Designing an antibody Fv against mycobacterial ClpS

An aromatic ring is best covered by something greasy, while a carboxylate or a backbone carbonyl needs a polar partner to replace the water it gives up. This site on ClpS, the ATP-dependent Clp protease adapter protein from Mycobacteriales, puts those demands side by side, with tryptophans next to an acidic loop and a helix bearing both charged and nonpolar side chains.

Target sequence: MSSPSAPLATPDVELDVHTLSSENLPWLCIVWDDPVNLMSYVTYVFQTVLGFSKKRATELMMQVHTEGKAVVSSGEKDKVEGDVKKLHTAGLWATMQQAG

Starting Fv: VH: EVQLVESGPGLVKPSETLSLTCTVSRFSVSSYAWTWIRQPPGKGLEWIGGIFSKGSTFYSSWAKSRVTISVDTSKNQFSLKLSSVTAADTAVYYCARLGRRRGSSYYRFDLWGQGTLVTVSS VL: DIQMTQSPSSLSASVGDRVTITCQSIKSSSFLFGGWYQQKPGKAPKLLIYETDKLQSGVPSRFSGSGSGTDFTLTISSLQPEDFATYYCAGLDLFTLRWTFGQGTKVEIK

Computed backbone of the complex, before any changes:
Amino acid sequence: MSSPSAPLATPDVELDVHTLSSENLPWLCIVWDDPVNLMSYVTYVFQTVLGFSKKRATELMMQVHTEGKAVVSSGEKDKVEGDVKKLHTAGLWATMQQAG
Amino acid sequence: EVQLVESGPGLVKPSETLSLTCTVSRFSVSSYAWTWIRQPPGKGLEWIGGIFSKGSTFYSSWAKSRVTISVDTSKNQFSLKLSSVTAADTAVYYCARLGRRRGSSYYRFDLWGQGTLVTVSS
Amino acid sequence: DIQMTQSPSSLSASVGDRVTITCQSIKSSSFLFGGWYQQKPGKAPKLLIYETDKLQSGVPSRFSGSGSGTDFTLTISSLQPEDFATYYCAGLDLFTLRWTFGQGTKVEIK
Repeated sequence: MSSPSAPLATPDVELDVHTLSSENLPWLCIVWDDPVNLMSYVTYVFQTVLGFSKKRATELMMQVHTEGKAVVSSGEKDKVEGDVKKLHTAGLWATMQQAG
Repeated sequence: EVQLVESGPGLVKPSETLSLTCTVSRFSVSSYAWTWIRQPPGKGLEWIGGIFSKGSTFYSSWAKSRVTISVDTSKNQFSLKLSSVTAADTAVYYCARLGRRRGSSYYRFDLWGQGTLVTVSS
Repeated sequence: DIQMTQSPSSLSASVGDRVTITCQSIKSSSFLFGGWYQQKPGKAPKLLIYETDKLQSGVPSRFSGSGSGTDFTLTISSLQPEDFATYYCAGLDLFTLRWTFGQGTKVEIK
């Protein structure tokens, strides 16, 4: 094994691993209450576009209706961007933000 | 046939809170989203933030720390509070409706109040 | 936040001229065009064009809109004396739900 780049080459390794993880926080897809769309249509979109069961899609739709919004997807930025765009194509009002 | 009317003090001292109310007629405040927009003298329009029909708020990046928008369904009103004002907050303040047509992803400012001038002066 | 640039900042034109105003977003991936607004001195803005090319009720047909992506245009086909105003475009950051107005274009007649 080659010698470290310098005798001081064993820097405080713990510093770099634990301080850099905050940029990996997941992204959130948020659907907002929209008085234009029927509740049954919103439930249908949650099932067909996001793959939820009818029970879970209904729970999320009710959260949108009663609380004004719901988190319906999370994960890596590219995945969540795709989900927001699909929901807009289906006529729902969706946004995204990073957790934390 | 005035549908949105801004009201509140026209003069506010520096460091105090600017407080405005928009009274909505002919529409339920619960049926739409609502917004505040301002215009400093001689300058362009600046969006402040808004409120969805169920009370969730959304703000411009500069407004997030200083602005509270709320709704009072019993009076059919929504309001703006802007804290810690300075001379830079002198502007005409407009309330507006965020309207949307069925089948469209677009919200638009389709109904505006006449505006009220708020001056921040020591 | 989305940044919007209108061009020109001001213009002078004669009654009957064709006037074109452009609006450009610097960032495109989250952008949704929010329409065109007219403001006369001392008055509230009013909506002219929504969904890129659709006239709001009561807006004269000499106004038209076009564009796609990050570039949008308002056209007045035959300028009238009452079109003396400042025009603003609006844009929305779809991912954050934050609106921005362009800086405005002042149209002067003469």

All structures and outcomes here were computed predictions, with no assay behind them. Numbering is sequential along each chain. Binder residues carry VH or VL, and unlabelled residues belong to ClpS.

In the starting model, VH F52 lay against W32 and W93, VH S53 and VH K54 engaged D33, and the third VH loop reached D34, V36, G91 and W93. VL F95 rested on the helix around V84 and made a backbone hydrogen bond with M96.

Trial 1. The replacements were VH S56R, VH R102Y and VL S29G. VH S56 had rested on W32, VH R102 had lain against V36 and hydrogen-bonded to its backbone, and VL S29 had grazed K85. Against the starting design, predicted binding was far worse. The variant could not be placed reliably on ClpS. Losing the arginine's hydrogen bond is one possible cause, though no replacement was tested alone.

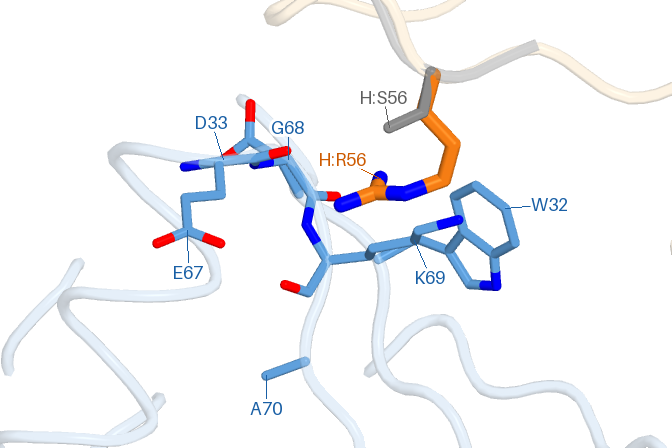
VH S56R, laid onto the earlier pose near W32, D33 and G68, with the old side chain gray, the new one orange and target residues blue. These views use one predicted model apiece and draw its polar contacts as dashes; the description keeps to bonds found in a majority of the models.

Trial 2. VH R100K was paired with VH Y107G. The arginine had formed a salt bridge with D34 and a hydrogen bond to the G91 backbone, and the tyrosine had leaned on W93. With this pair present, predicted binding was enhanced, and the variant became the running best. VH K100 kept both polar interactions and also fitted against D34, V36 and W93. VH G107 hardly reached W93, but VH S105 gained hydrogen bonds to H88 and contact with G91. Shedding bulk may have let the loop settle closer while keeping its charge.

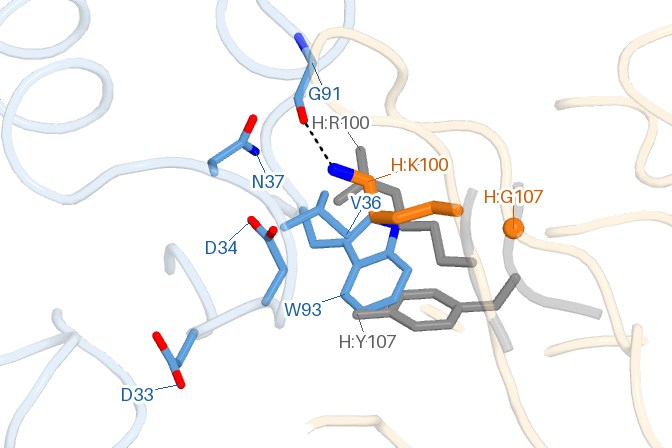
VH R100K and VH Y107G beside D34, V36, G91 and W93.

Trial 3. Next came VH Y32F, VH S53G and VH S104Y. VH S53 had hydrogen-bonded to D33, while VH Y32 and VH S104 had only brushed P35 and G91, respectively. This variant was predicted to bind far worse. VH Y104 reached G91 and the T89 backbone, but VH F32 and VH G53 made no lasting contact, and VH K100 lost its salt bridge with D34. The new contacts probably could not repay a looser hold on the acidic loop.

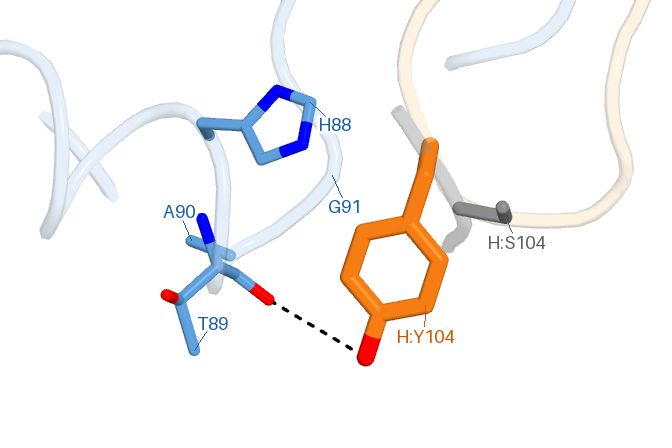
VH S104Y near H88, T89 and G91.

Trial 4. VH S31A, VH S56Y and VH Y106F changed a serine grazing P35, a serine against W32 and a tyrosine with no regular partner. The computed verdict was neutral, so the running best stayed. VH Y56 touched W32, G68 and K69 and hydrogen-bonded to the E67 backbone, while VH S105 lost its G91 contact and its backbone bond to W93. There seemed to be room for a ring at VH 56, with gains and losses perhaps cancelling.

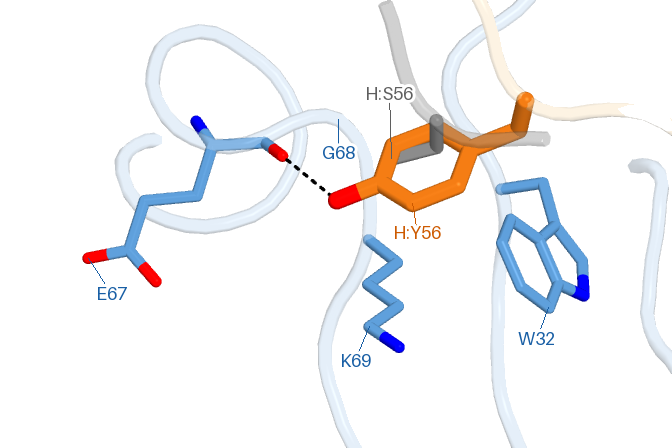
VH S56Y with W32, E67, G68 and K69.

Trial 5. This trial combined VH G103S, VH Y106L and VL L32N. VH G103 had made a backbone hydrogen bond to N37, VH Y106 had no settled contact, and VL L32 had skimmed H88. Relative to the running best, the prediction was worse. None of the new residues held on to ClpS, and VH S105 lost hydrogen bonds to H88 and W93, suggesting that the loop had shifted.

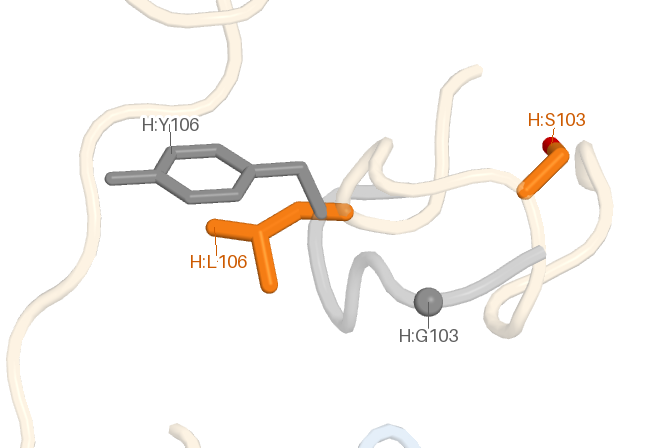
VH G103S and VH Y106L, with the old binder laid onto the new pose.

Trial 6. VH F52R, VH R101P and VL L94V replaced the ring against W32 and W93, an arginine just reaching V36, and a leucine on V84 and H88. In their presence, modelled binding was greatly diminished. No trustworthy pose emerged. A charge between the tryptophans, a proline constraining the loop or a shorter reach to the helix could each have contributed.

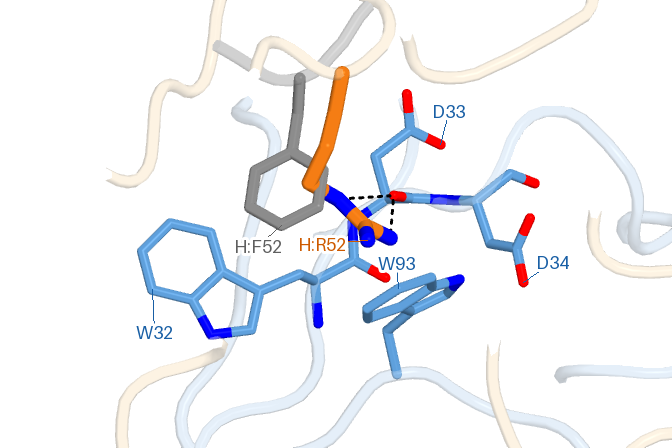
VH F52R among W32, D33, D34 and W93.

Trial 7. The replacements were VH S53D, VH S104A and VH S105T. VH S53 had hydrogen-bonded to D33, VH S104 had brushed G91, and VH S105 had nestled against H88 and G91 with hydrogen bonds to H88 and W93. The variant was predicted to bind far worse, and its placement was uncertain. Aspartate would plausibly repel D33, and threonine's extra methyl might crowd a close fit.

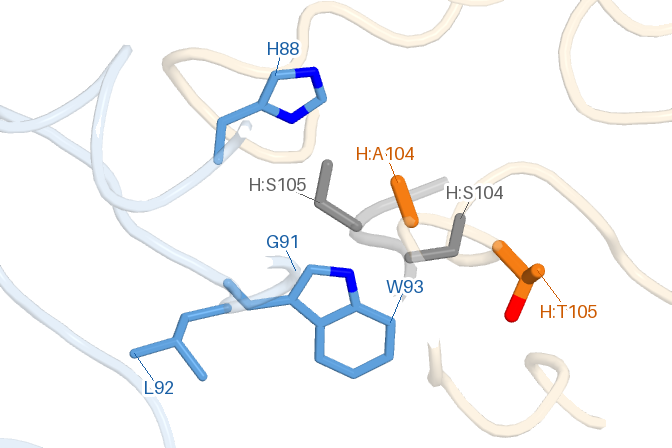
VH S105T and VH S104A, laid onto the earlier pose near H88, G91 and W93.

Trial 8. VH Y32T and VH G55S came with VL L94I. The tyrosine had grazed P35, the glycine had no consistent partner, and the leucine had rested on V84 and H88. The predicted verdict was a gain, and all three were carried forward. VL I94 now lay on K85 and H88, while the new VH residues made only glancing contacts. VH F58 took over W32 from VH F52, and VH K54 lost its salt bridge with D33. These mixed changes do not clearly explain the gain.

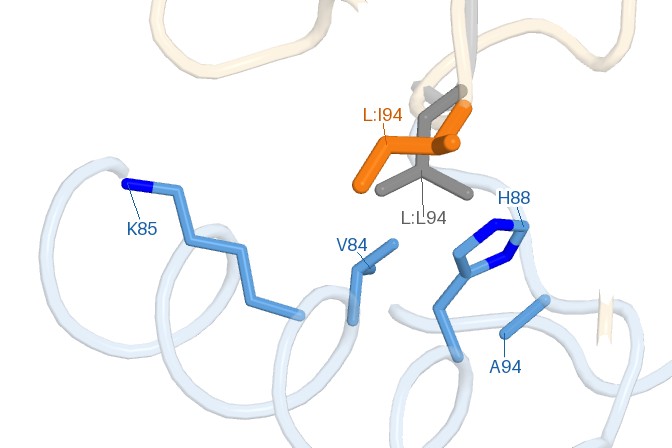
VL L94I beside V84, K85 and H88.

Trial 9. VH L98E and VH S104Y altered residues in light contact with W93 and G91, respectively. Compared with the running best, predicted binding was worse. VH E98 only skimmed W93, and VH Y104 only H88. VH R102 lost L38, VH G103 its bond to N37, and VL I94 its contact with H88. Either a carboxylate near the tryptophan or a bulky ring at VH 104 may have displaced the loop.

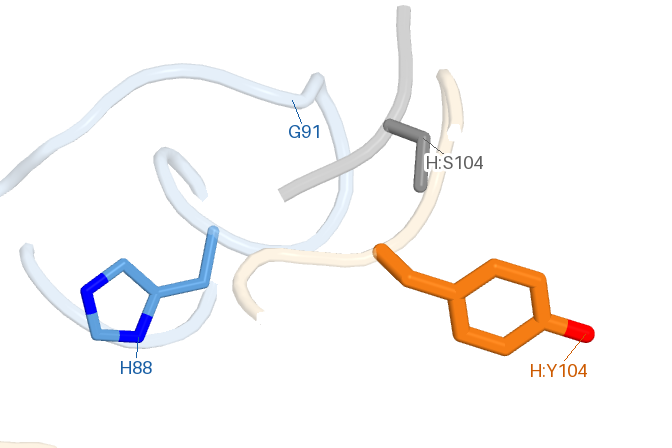
VH S104Y with H88 and G91.

Trial 10. VH T32W and VH L98F put rings where threonine had brushed P35 and V36 and leucine had brushed W93. With these in place, computed binding was diminished. VH F98 made fuller contact with W93, while VH W32 merely grazed P35. The contacts offer no clear reason for the loss.

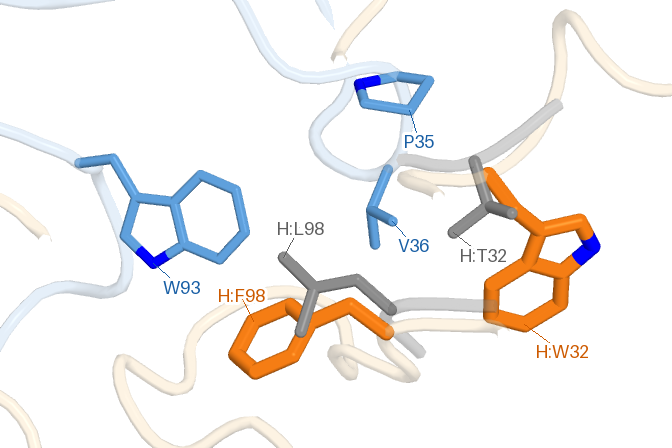
VH T32W and VH L98F near P35, V36 and W93.

Trial 11. VH F58I was paired with VH G103R. The phenylalanine had lain on W32, and the glycine had made a backbone hydrogen bond to N37. This variant was predicted to bind better and became the running best. Both interactions survived, and VH R103 added contact with Y41. VH F52 regained W32, VH S56 met G68, and VH K100 fitted against D34. Arginine's long chain and flat charged tip suit an aromatic neighbour, which may have helped, although the two replacements were not separated.

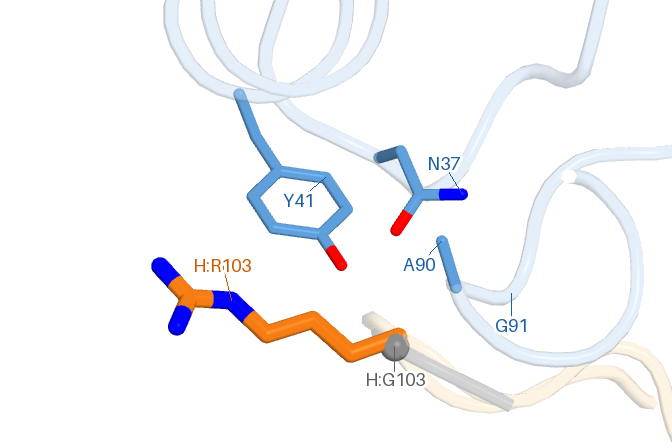
VH G103R with N37, Y41, A90 and G91.

Trial 12. VH F52I and VL F95W replaced two phenylalanines, the first against W32 and W93, the second against E81, V84, K85 and M96. The modelled verdict was a loss. VH I52 still touched both tryptophans, and VL W95 kept the backbone bond with M96 but lost K85. VH S56 left G68, although VH K54 recovered its salt bridge with D33. Side-chain shape may matter here beyond simple hydrophobicity.

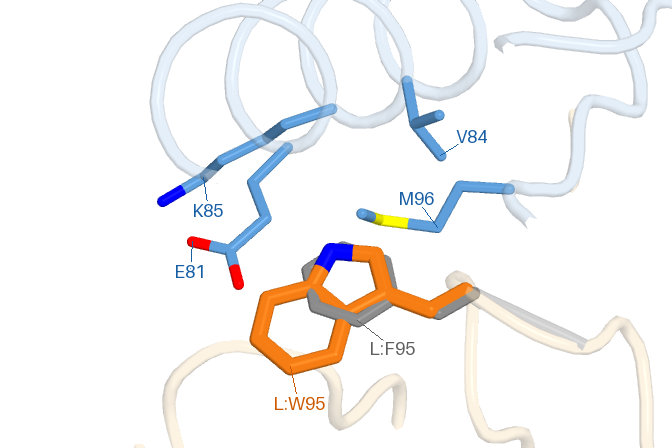
VL F95W among E81, V84, K85 and M96.

Trial 13. This trial combined VH S30Y, VH R102K and VH R103N. VH S30 had grazed P35, VH R102 had held V36 and L38, and VH R103 had engaged N37 and Y41. Set against the running best, the prediction was worse. VH N103 kept both partners and VH Y30 found none. VH K102 still touched V36 but lost the hydrogen bond to its backbone and the contact with L38, suggesting that positive charge alone could not stand in for arginine there.

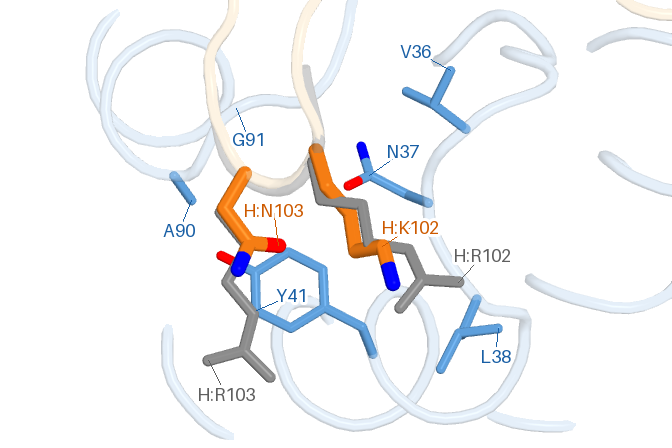
VH R103N and VH R102K beside V36, N37, L38 and Y41.

Trial 14. The replacements were VH S30L, VH F52Y and VH S104T. The serines had lightly touched P35 and G91, and the phenylalanine had spanned W32 and W93. In their presence, predicted binding was reduced. The light contacts persisted, but VH Y52 rested only on W93, and VH S56 no longer lay against G68. The added hydroxyl may have nudged the ring away from W32.

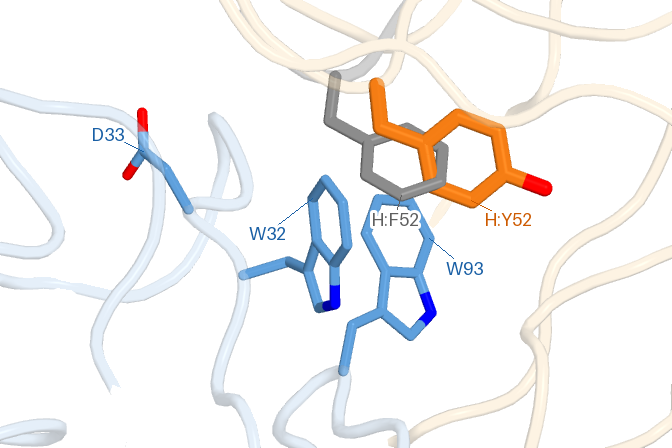
VH F52Y near W32, D33 and W93.

Trial 15. Next were VH S31D, VH K100G and VH R103G. The serine had skimmed P35 and V36, the lysine had engaged D34, V36, G91 and W93, and the arginine had held N37 and Y41. The variant was predicted to bind far worse. VH G100 had no stable contact, VH G103 only brushed T89 and G91, and VH D31 grazed P35. Since earlier running bests had glycine at VH 103, losing the lysine seems the likelier main cause, perhaps compounded by adding an acid near the acidic loop.

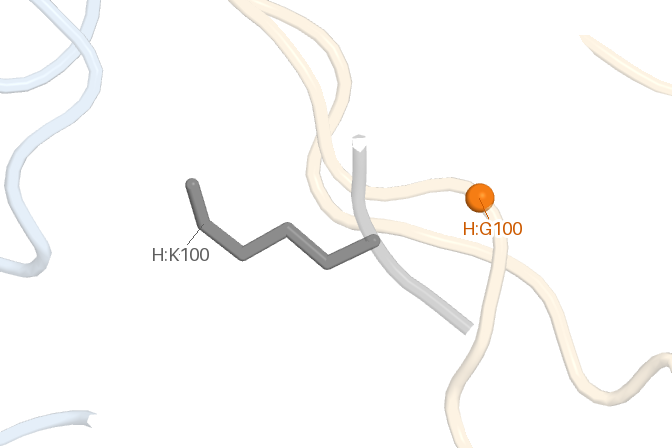
VH K100G, with the old binder laid onto the new pose.

Trial 16. VH I58P and VL W99G changed side chains lying against W32 and W93, respectively. The computed verdict was a large loss. No reliable complex was obtained. Proline can distort a strand and glycine leaves a cavity in place of tryptophan, so the Fv's own structure may have suffered along with the interface.

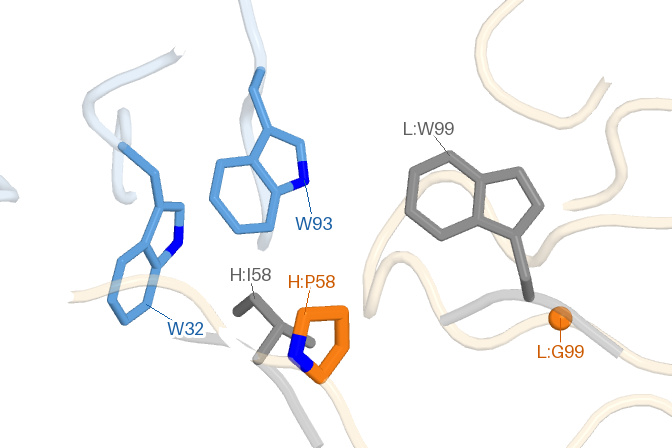
VH I58P and VL W99G with W32 and W93.

Trial 17. VL F95R was paired with VL L97A. The phenylalanine had covered E81, V84, K85 and M96, and the leucine W32, W93 and T95. Against the running best, predicted binding was far worse. VL R95 retained only M96, without the backbone bond, and VL A97 scarcely reached T95. VH contacts with W32, D34 and W93 were also lost, suggesting that this hydrophobic pair had helped seat the whole Fv.

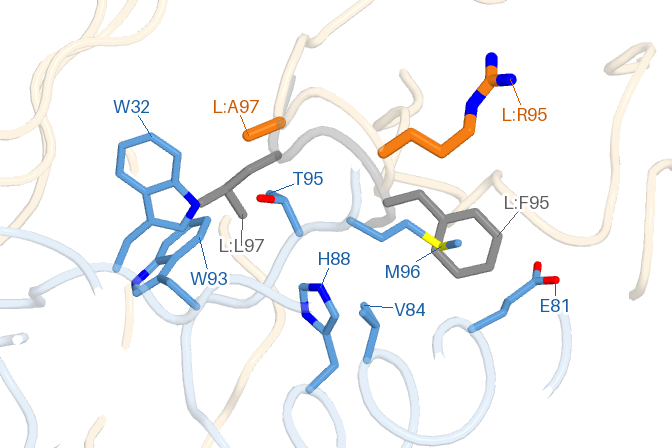
VL F95R and VL L97A near W32, V84, W93, T95 and M96.

The overall best was the design from trial 11, predicted to bind far better than the start and modelled with a confident interface. It carried VH Y32T, VH G55S, VH F58I, VH R100K, VH G103R, VH Y107G and VL L94I.

Final Fv: VH: EVQLVESGPGLVKPSETLSLTCTVSRFSVSSTAWTWIRQPPGKGLEWIGGIFSKSSTIYSSWAKSRVTISVDTSKNQFSLKLSSVTAADTAVYYCARLGKRRRSSYGRFDLWGQGTLVTVSS VL: DIQMTQSPSSLSASVGDRVTITCQSIKSSSFLFGGWYQQKPGKAPKLLIYETDKLQSGVPSRFSGSGSGTDFTLTISSLQPEDFATYYCAGLDIFTLRWTFGQGTKVEIK

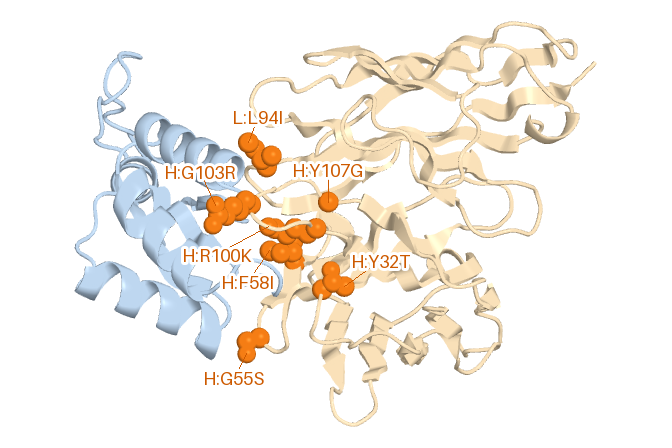
The final complex, with ClpS pale blue, the Fv pale orange and side chains that differ from the start as orange spheres.

The predictions favor well-fitted nonpolar cover for the target's tryptophans. VH F52 and VL L97 spanned both, VH I58 covered W32, and VH A33, VH L98 and VL W99 surrounded W93. Along the helix, they favor isoleucine at VL 94 and phenylalanine at VL 95. For the acidic loop and its neighbours, they favor serine at VH 53 facing D33, lysine at VH 100 facing D34, and arginines at VH 102 and VH 103 reaching V36, L38 and Y41. Small residues at VH 104, VH 105 and VH 107 accompanied a close approach to H88 and G91.

Because replacements came in groups, the cautions are inferences. The predictions disfavor acids at VH 53 or VH 98, substitutes for VH F52 or VL F95, stripping the side chains from VH 100, VL 97 or VL 99, and changes that disturb the hydrogen bonds of VH R102 and VH S105.